Nanobody design against ribosome-binding factor A

A loop phenylalanine was the most distinctive residue of this site on ribosome-binding factor A from the Patescibacteria group, offering an aromatic ring beside helices rich in charged side chains. All structures and outcomes described here were computed, and none was measured.

Target sequence: MKNRIERINKLIREKIAEILLKEVFIENGLITVQSADTTKDLKYTKIKVSVIPFEKSGKVLKILERNLPNIQKELNSAIKIKFVPKVKFEIDVTEENADRIEKILRMIKNN

Starting nanobody: EVQLVESGGGVVQPGGSLRLSCVASRIDFSDNAMAWYRQTPGNQRDWLATINSAGNTRYADSVKGRFTVSRDNAKNTVYLQMNSLRPEDTALYYCRDLYDGYWGQGTLVTVSS

The predicted pose of the binder on its target:
């Protein structure tokens, strides 16, 4: 069970990253697929993406949600397993927190 | 409502060129990324190229160096310049609005000797 889910997570994360290169191309921004977390019943996978700069996260999430049917269709075609989980997207706030802390440290240094 | 209308398809000999156009209506074109896809019978649509609102481009390996995507925001139009066409480029070509996910109706390109 553990190895199977971990293998599915890795495969989905890799294929989703490839698909997003086609589907999300924002100006002056970086989108990274951080993780895929598949439920034990193999029905759903939660995909966490990070967005730099964080201020573009709302636009990115909207694009991902509006394009989810096509993204799911491409994933289903790319992965050769009997039941491909349905994906859902979330914004990973870890990068936003790190970026915020770095900016604060720079302000202290320059003042 | 949003409409994407492709044009410029036709019949061309191997080695020839065509320029496809996609005119978008009722989209905020200045803040949108646009893409070109193609589809052969019995197959899924294949991604070819993407151009973002700043004019940066990405290409599928199969068309890199032969196809060029460009945009004219004043005319709400994206273009696909196709050079050195091959019989395997025969397909229905679609443009797509990546912000809202709309598809055009497609324009047919046939490359045959």
């Amino acid at each position: 069970m553990k190895n199977r889910i971990e293998r599915i997570n890795k495969l989905i994360r890799e294929k989703i990253a490839e698909i997003l290169l086609k589907e999300v191309f924002i100006e002056n921004g970086l989108i990274t697929v951080q993780s895929a977390d598949t439920t034990k019943d193999l029905k759903y996978t939660k995909i966490k993406v990070s967005v730099i700069p964080f201020e573009k996260s709302g636009k990115v999430l909207k694009i991902l949600e509006r394009n989810l049917p096509n993204i799911q269709k491409e994933l289903n075609s790319a992965i050769k397993i009997k039941f491909v989980p349905k994906v859902k997207f979330e914004i990973d706030v870890t990068e936003e927190n790190a970026d915020r802390i770095e900016k604060i440290l720079r302000m202290i240094k320059n003042n | 409502e949003v409409q994407l209308v492709e044009s410029g398809g036709g019949v061309v000999q191997p080695g020839g060129s065509l320029r496809l156009s996609c005119v978008a209506s009722r989209i905020d074109f200045s803040d949108n990324a646009m893409a070109w896809y193609r589809q052969t019978p019995g197959n899924q649509r294949d991604w070819l190229a993407t151009i973002n609102s700043a004019g940066n481009t990405r290409y599928a390996d199969s068309v890199k160096g032969r196809f060029t995507v460009s945009r004219d925001n004043a005319k709400n139009t994206v273009y696909l310049q196709m050079n050195s066409l091959r019989p395997e480029d025969t397909a229905l070509y679609y443009c797509r609005d990546l912000y809202d996910g709309y598809w055009g109706q497609g324009t047919l390109v046939t490359v045959s000797s």

Numbering is sequential along each chain. In the starting model, the binder's CDR2 gathered around that ring, target Phe25, and reached target Glu27. CDR3 formed salt bridges with target Glu23 and Arg66, and CDR1 formed one with target Lys59.

1. The first trial combined Thr50Ile in CDR2 with Leu98Asn and Gly101Ala in CDR3. Thr50 had rested on target Phe25 and hydrogen-bonded to the target Lys22 backbone, Leu98 had contacted target Glu23 and Asn67, and Gly101 had grazed that asparagine. Computed binding went up, making this the current lead. Ile50 kept the ring contact but lost the hydrogen bond. Asn98 bonded to the backbone of target Lys22 and Glu23 while retaining its own backbone bond to target Asn67, and Ala101 settled against target Arg66 and Asn67. Any of these changes could have contributed.

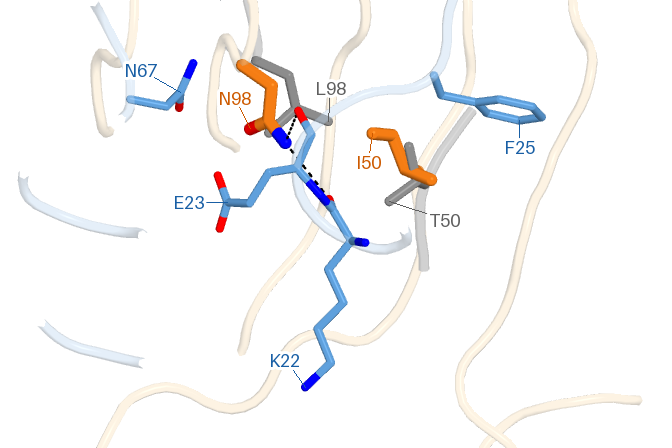
Leu98Asn and Thr50Ile near target Lys22, Glu23, Phe25 and Asn67, with old side chains gray, new ones orange and target residues blue. Throughout, dashed lines are the polar contacts of just the one model drawn; the description keeps to bonds found in a majority of the models.

2. Thr57Gly and Tyr99Gly removed a CDR2 side chain that had brushed target Phe25 and a CDR3 ring that had lain against target Lys59 and Ile63. The calculation strongly disfavored the pair. No reliable binding pose emerged. Two new glycines may have made the loops too flexible, but their effects could not be separated.

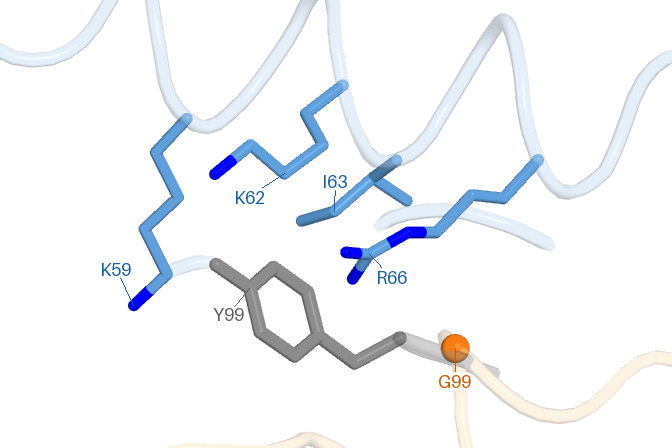
Tyr99Gly overlaid on the earlier pose, near target Lys59 and Ile63.

3. Asn52Ser, Ser53Gln and Asn98Lys came next. In CDR2, Asn52 had touched target Phe25 and Ser53 had hydrogen-bonded to target Glu27, while Asn98 had held the target backbone at Lys22 and Glu23. The variant came out far behind in the prediction and could not be placed with confidence. Lysine probably could not reproduce the short amide's hydrogen bonds, although the CDR2 substitutions may also have hurt.

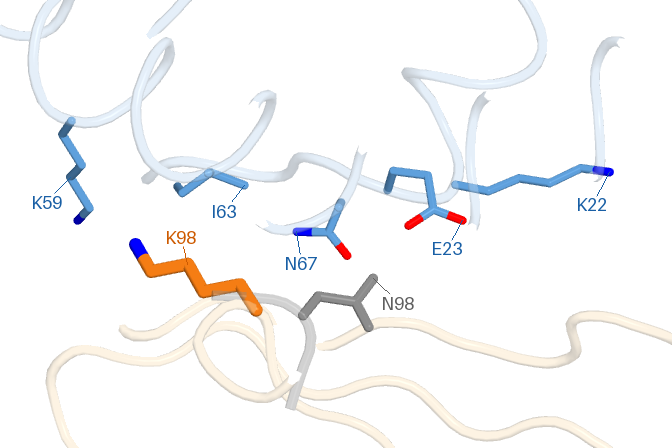
Asn98Lys on the earlier pose, with target Lys22, Glu23 and Asn67.

4. Asn52Leu replaced an amide lying against target Phe25, and Asp100Tyr replaced the CDR3 salt-bridge partner of target Arg66. Computed binding fell sharply, leaving no dependable pose. Loss of the charge pair was a plausible cause, since tyrosine is neutral, but the branched leucine might also have fitted poorly.

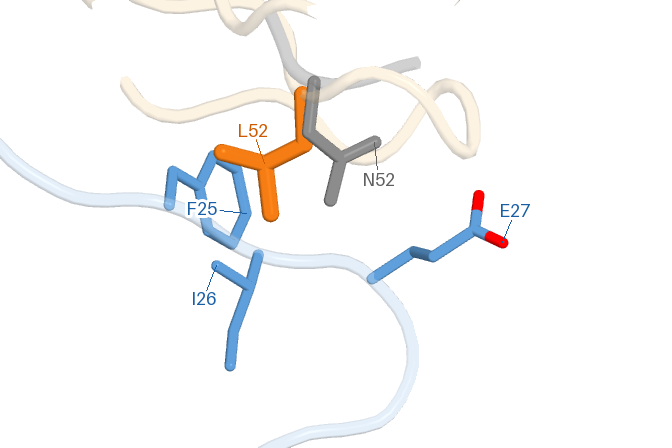
Asn52Leu on the earlier pose, beside target Phe25, Ile26 and Glu27.

5. Ile50Thr and Ala54Ser put hydroxyls at two CDR2 positions that had leaned on target Phe25 and Glu27, respectively. This design underperformed the current lead by a wide margin in silico, and its placement was uncertain. Isoleucine may have suited the aromatic ring better, yet threonine had been accommodated in the starting design, so the contacts did not explain the size of the drop.

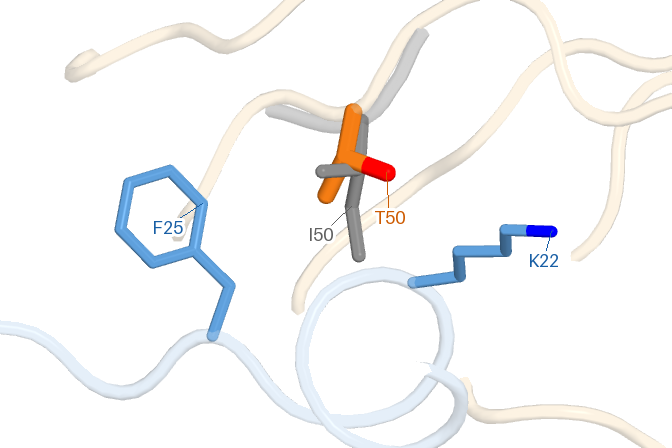
Ile50Thr superimposed on the earlier pose, near target Lys22 and Phe25.

6. Asn52Met and Asn98Asp exchanged the asparagines that had met target Phe25 and the target backbone at Lys22 and Glu23. The modelled interface deteriorated severely, with no trustworthy geometry. Aspartate resembles asparagine in shape, but its charged side chain cannot donate a hydrogen bond and may have been repelled by target Glu23. The longer methionine was another possible cause.

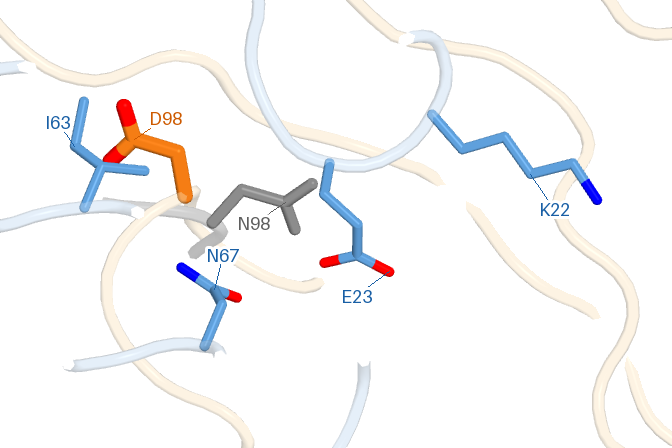
Asn98Asp on the earlier pose, facing target Lys22, Glu23 and Asn67.

7. This trial joined Asn32His, Ile50Thr and Asn56Glu. Asn32 in CDR1 had made no consistent target contact, whereas Ile50 and Asn56 in CDR2 had both flanked target Phe25. Computed binding went down. Thr50 and Glu56 still touched the ring, Thr50 regained its bond to the target Lys22 backbone, and His32 found no steady partner. Weaker nonpolar packing, or a new negative charge near target Glu27, may have outweighed the recovered bond.

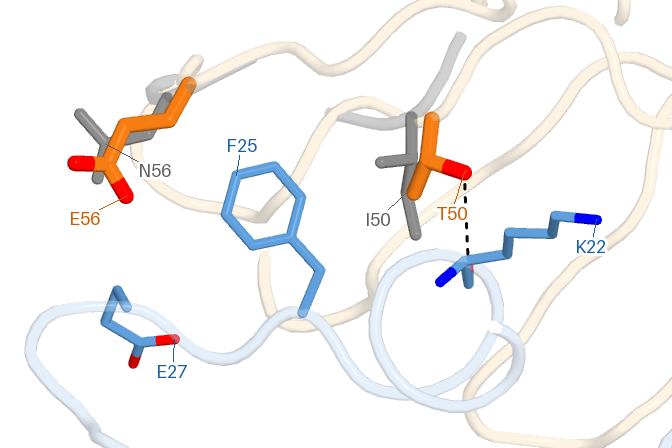
Ile50Thr and Asn56Glu with target Lys22, Phe25 and Glu27.

8. Ala54Met enlarged the residue against target Glu27, while Arg58Ala shortened a CDR2 arginine that had hydrogen-bonded to the backbone of target Leu21 and Val24 and pressed against target Leu21 and Phe25. The pair was heavily disfavored by the calculation, which yielded no convincing pose. Alanine presumably could not replace the arginine's reach or hydrogen bonds, and methionine may have added crowding.

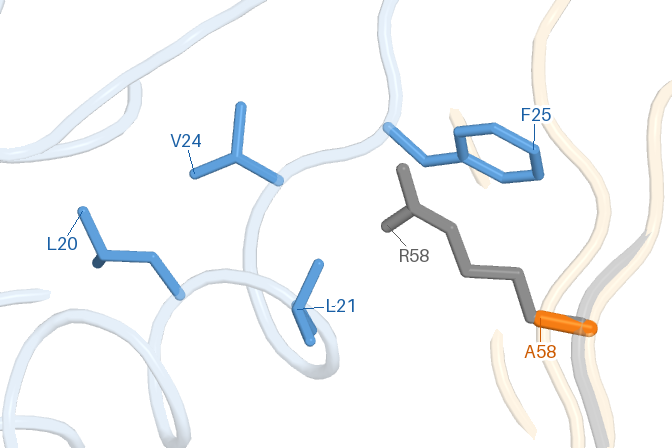
Arg58Ala overlaid on the earlier pose, by target Leu21, Val24 and Phe25.

9. Tyr99Lys and Asp100Gly altered adjacent CDR3 residues, the first of which had touched target Lys59 and Ile63 while the second paired with target Arg66. The variant fell far behind in the prediction, with its pose unresolved. Removing an acid and adding a base probably suited this positively charged patch poorly.

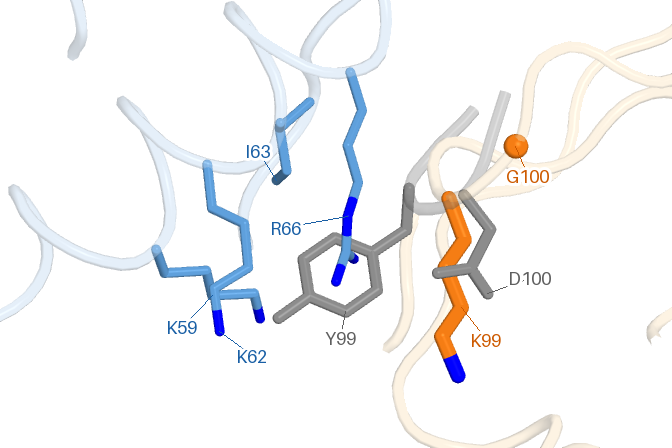
Tyr99Lys and Asp100Gly on the earlier pose, near target Lys59, Lys62, Ile63 and Arg66.

10. Asn56Trp, Asn98Met and Tyr99Gln were made together. The old residues had contacted, in order, target Phe25, the target backbone at Lys22 and Glu23, and target Lys59 and Ile63. Computed binding dropped steeply, and new contacts could not be assigned. Methionine lacks the amide that had bonded to the backbone, one possible explanation alongside the bulk of tryptophan.

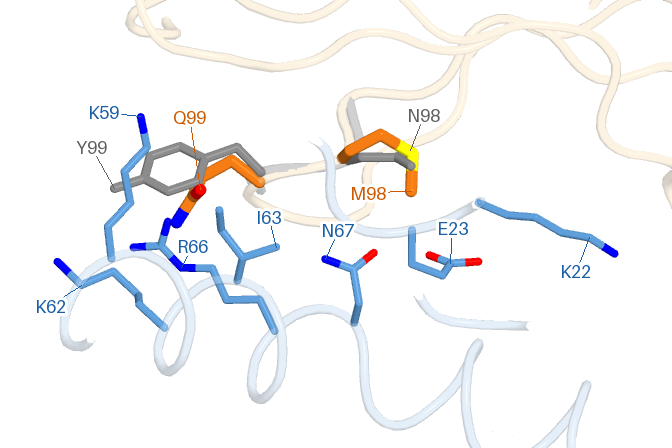
Tyr99Gln and Asn98Met on the earlier pose, with target Lys22, Glu23, Lys59 and Ile63.

11. Ala54Met lengthened the side chain next to target Glu27, and Tyr99Phe took the hydroxyl off the ring beside target Lys59 and Ile63. The design badly underperformed in silico and had no settled pose. Both variants carrying Met54 had now done so, suggesting limited room there, although neither isolated that substitution.

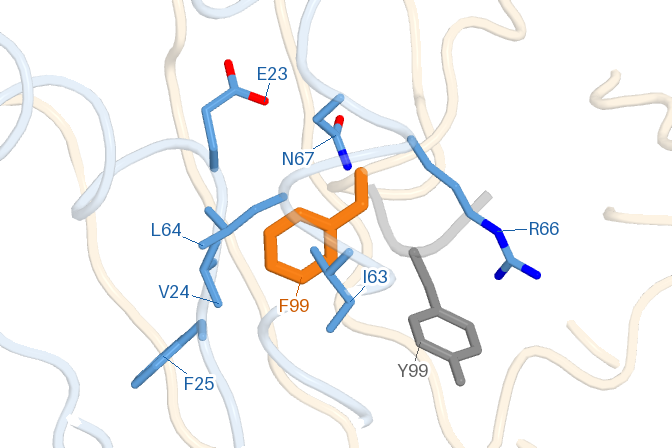
Tyr99Phe superimposed on the earlier pose, with target Glu23, Ile63, Arg66 and Asn67.

12. Asp100Tyr and Ala101Arg changed the acid paired with target Arg66 and the small residue tucked against target Arg66 and Asn67. The modelled interface deteriorated greatly, and no arrangement was credible. The likely problem was trading a salt bridge for a bulky positive charge near the target's own arginine.

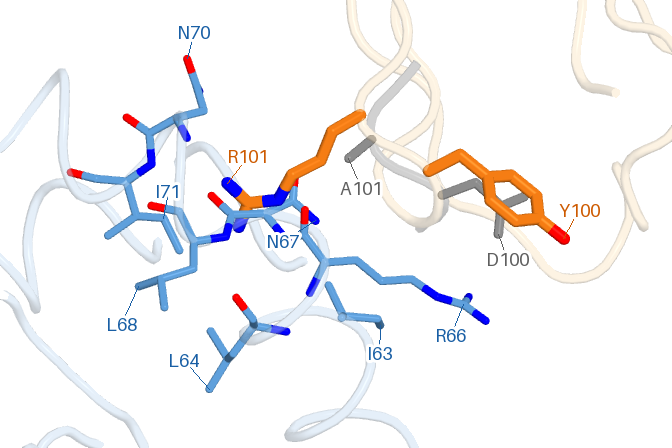
Ala101Arg and Asp100Tyr on the earlier pose, near target Arg66, Asn67 and Asn70.

13. Asp31Glu extended the CDR1 acid that had paired with target Lys59, and Thr57Arg replaced a residue in glancing contact with target Phe25. The calculation disfavored this variant by a large margin and gave no secure pose. The old contacts did not explain this well; perhaps the longer acid misaligned, or binder position 57 could not accommodate arginine.

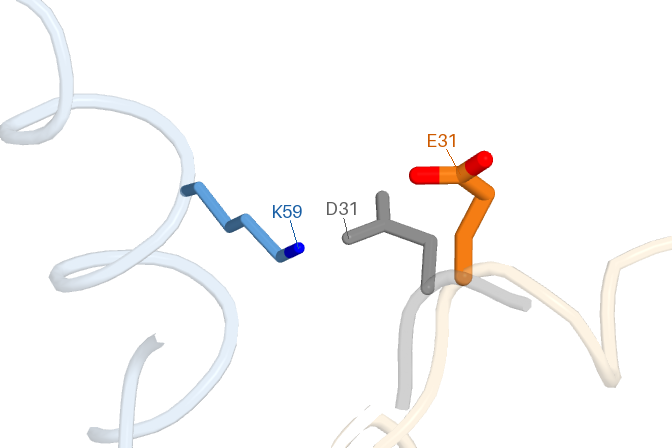
Asp31Glu with target Lys59.

14. Ala54Ser and Tyr99Gly were paired, changing the methyl group against target Glu27 and the ring against target Lys59 and Ile63. The variant came out ahead in the prediction and became the current lead. Ser54 only skimmed target Glu27, while the Gly99 backbone hydrogen-bonded to target Arg66. Elsewhere, framework Trp47 gained a bond to the target Lys22 backbone, and binder Asp31 lost its salt bridge to target Lys59. Glycine may have let CDR3 settle differently. Both substitutions had appeared in much poorer variants, in trials 2 and 5, so their partners evidently mattered.

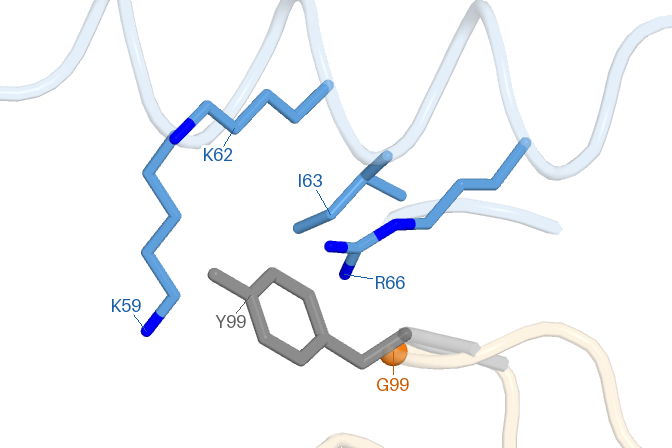
Tyr99Gly beside target Lys59, Lys62, Ile63 and Arg66.

15. Asn52Asp, Ser53Tyr and Arg96Lys followed. Asn52 had touched target Phe25, and Ser53 had bonded to target Glu27. Arg96 in CDR3 had made a salt bridge to target Glu23, a hydrogen bond to target Asn67 and contact with target Asn70. Computed binding went far down, with no reliable pose. Lysine kept the charge but perhaps could not link two helices as arginine's branched tip had, and the new acid and ring may have sat poorly near target Glu27.

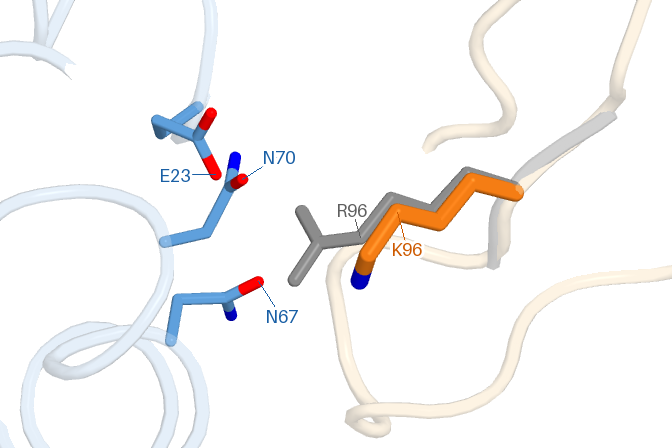
Arg96Lys overlaid on the earlier pose, among target Glu23, Asn67 and Asn70.

16. Asn32His and Thr57Ser changed a CDR1 residue with no lasting target contact and a CDR2 residue that had grazed target Phe25. The pair outperformed the current lead in silico and was carried forward. His32 and Ser57 engaged the target no more than their predecessors, but binder Ser54 now rested against target Glu27 and hydrogen-bonded to it. The benefit was probably indirect, through a small adjustment of CDR2, and could not be assigned to either substitution.

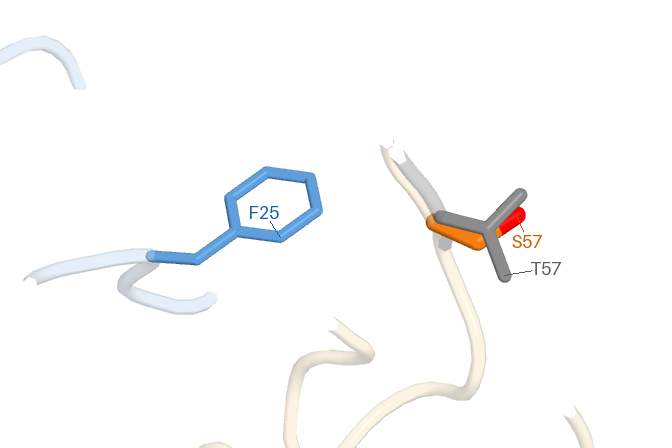
Thr57Ser near target Phe25.

17. Arg58Phe and Arg96Ile put hydrophobic residues in place of two arginines. Arg58 had engaged target Leu21, Val24 and Phe25, and Arg96 had engaged target Glu23, Asn67 and Asn70. The variant finished far behind in the prediction, without a believable pose. Neither new side chain could supply the former hydrogen bonds or charge, which likely accounted for the loss.

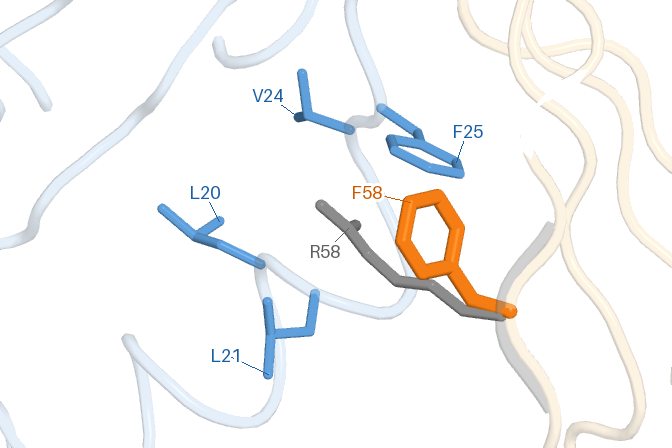
Arg58Phe on the earlier pose, by target Leu21, Val24 and Phe25.

The best design came from trial 16 and carried Asn32His, Thr50Ile, Ala54Ser, Thr57Ser, Leu98Asn, Tyr99Gly and Gly101Ala. The calculation strongly favored it over the starting nanobody, although its predicted interface was only moderately confident.

Final sequence: EVQLVESGGGVVQPGGSLRLSCVASRIDFSDHAMAWYRQTPGNQRDWLAIINSSGNSRYADSVKGRFTVSRDNAKNTVYLQMNSLRPEDTALYYCRDNGDAYWGQGTLVTVSS

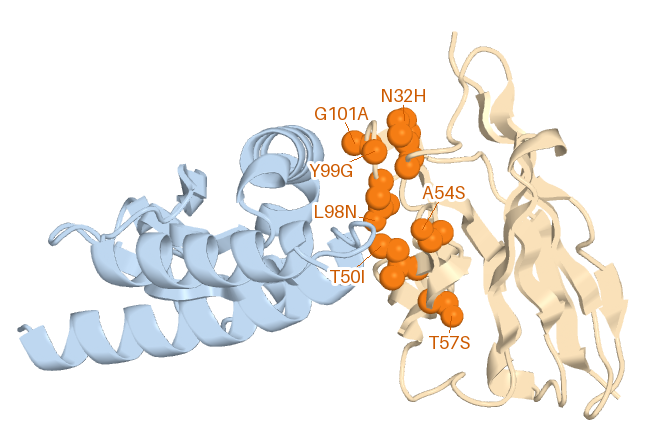
The final complex, with the target pale blue, the binder pale orange and side chains that differ from the start as orange spheres.

Around target Phe25, the predictions favored a CDR2 with nonpolar Ile50, compact Asn52 and Asn56, and Arg58 reaching the backbone of target Leu21 and Val24. Small hydroxyl side chains at binder positions 53 and 54 suited target Glu27, and only serine or threonine fared well at 57. In CDR3, they favored Arg96 for target Glu23 and Asn67, a neutral amide at 98 for the target backbone, and Gly99, acidic Asp100 and small Ala101 around target Arg66. Framework Tyr37, Gln44 and Trp47 contacted target Glu23, Ser77 and Lys22 but were never varied.

The calculation disfavored variants that replaced the binder's Asn52, Arg58, Arg96, Asn98 or Asp100, added bulk at 53, 54, 56 or 57, or brought more positive charge into CDR3. Because every trial combined substitutions, these predicted preferences applied to combinations and remained tentative for any single position.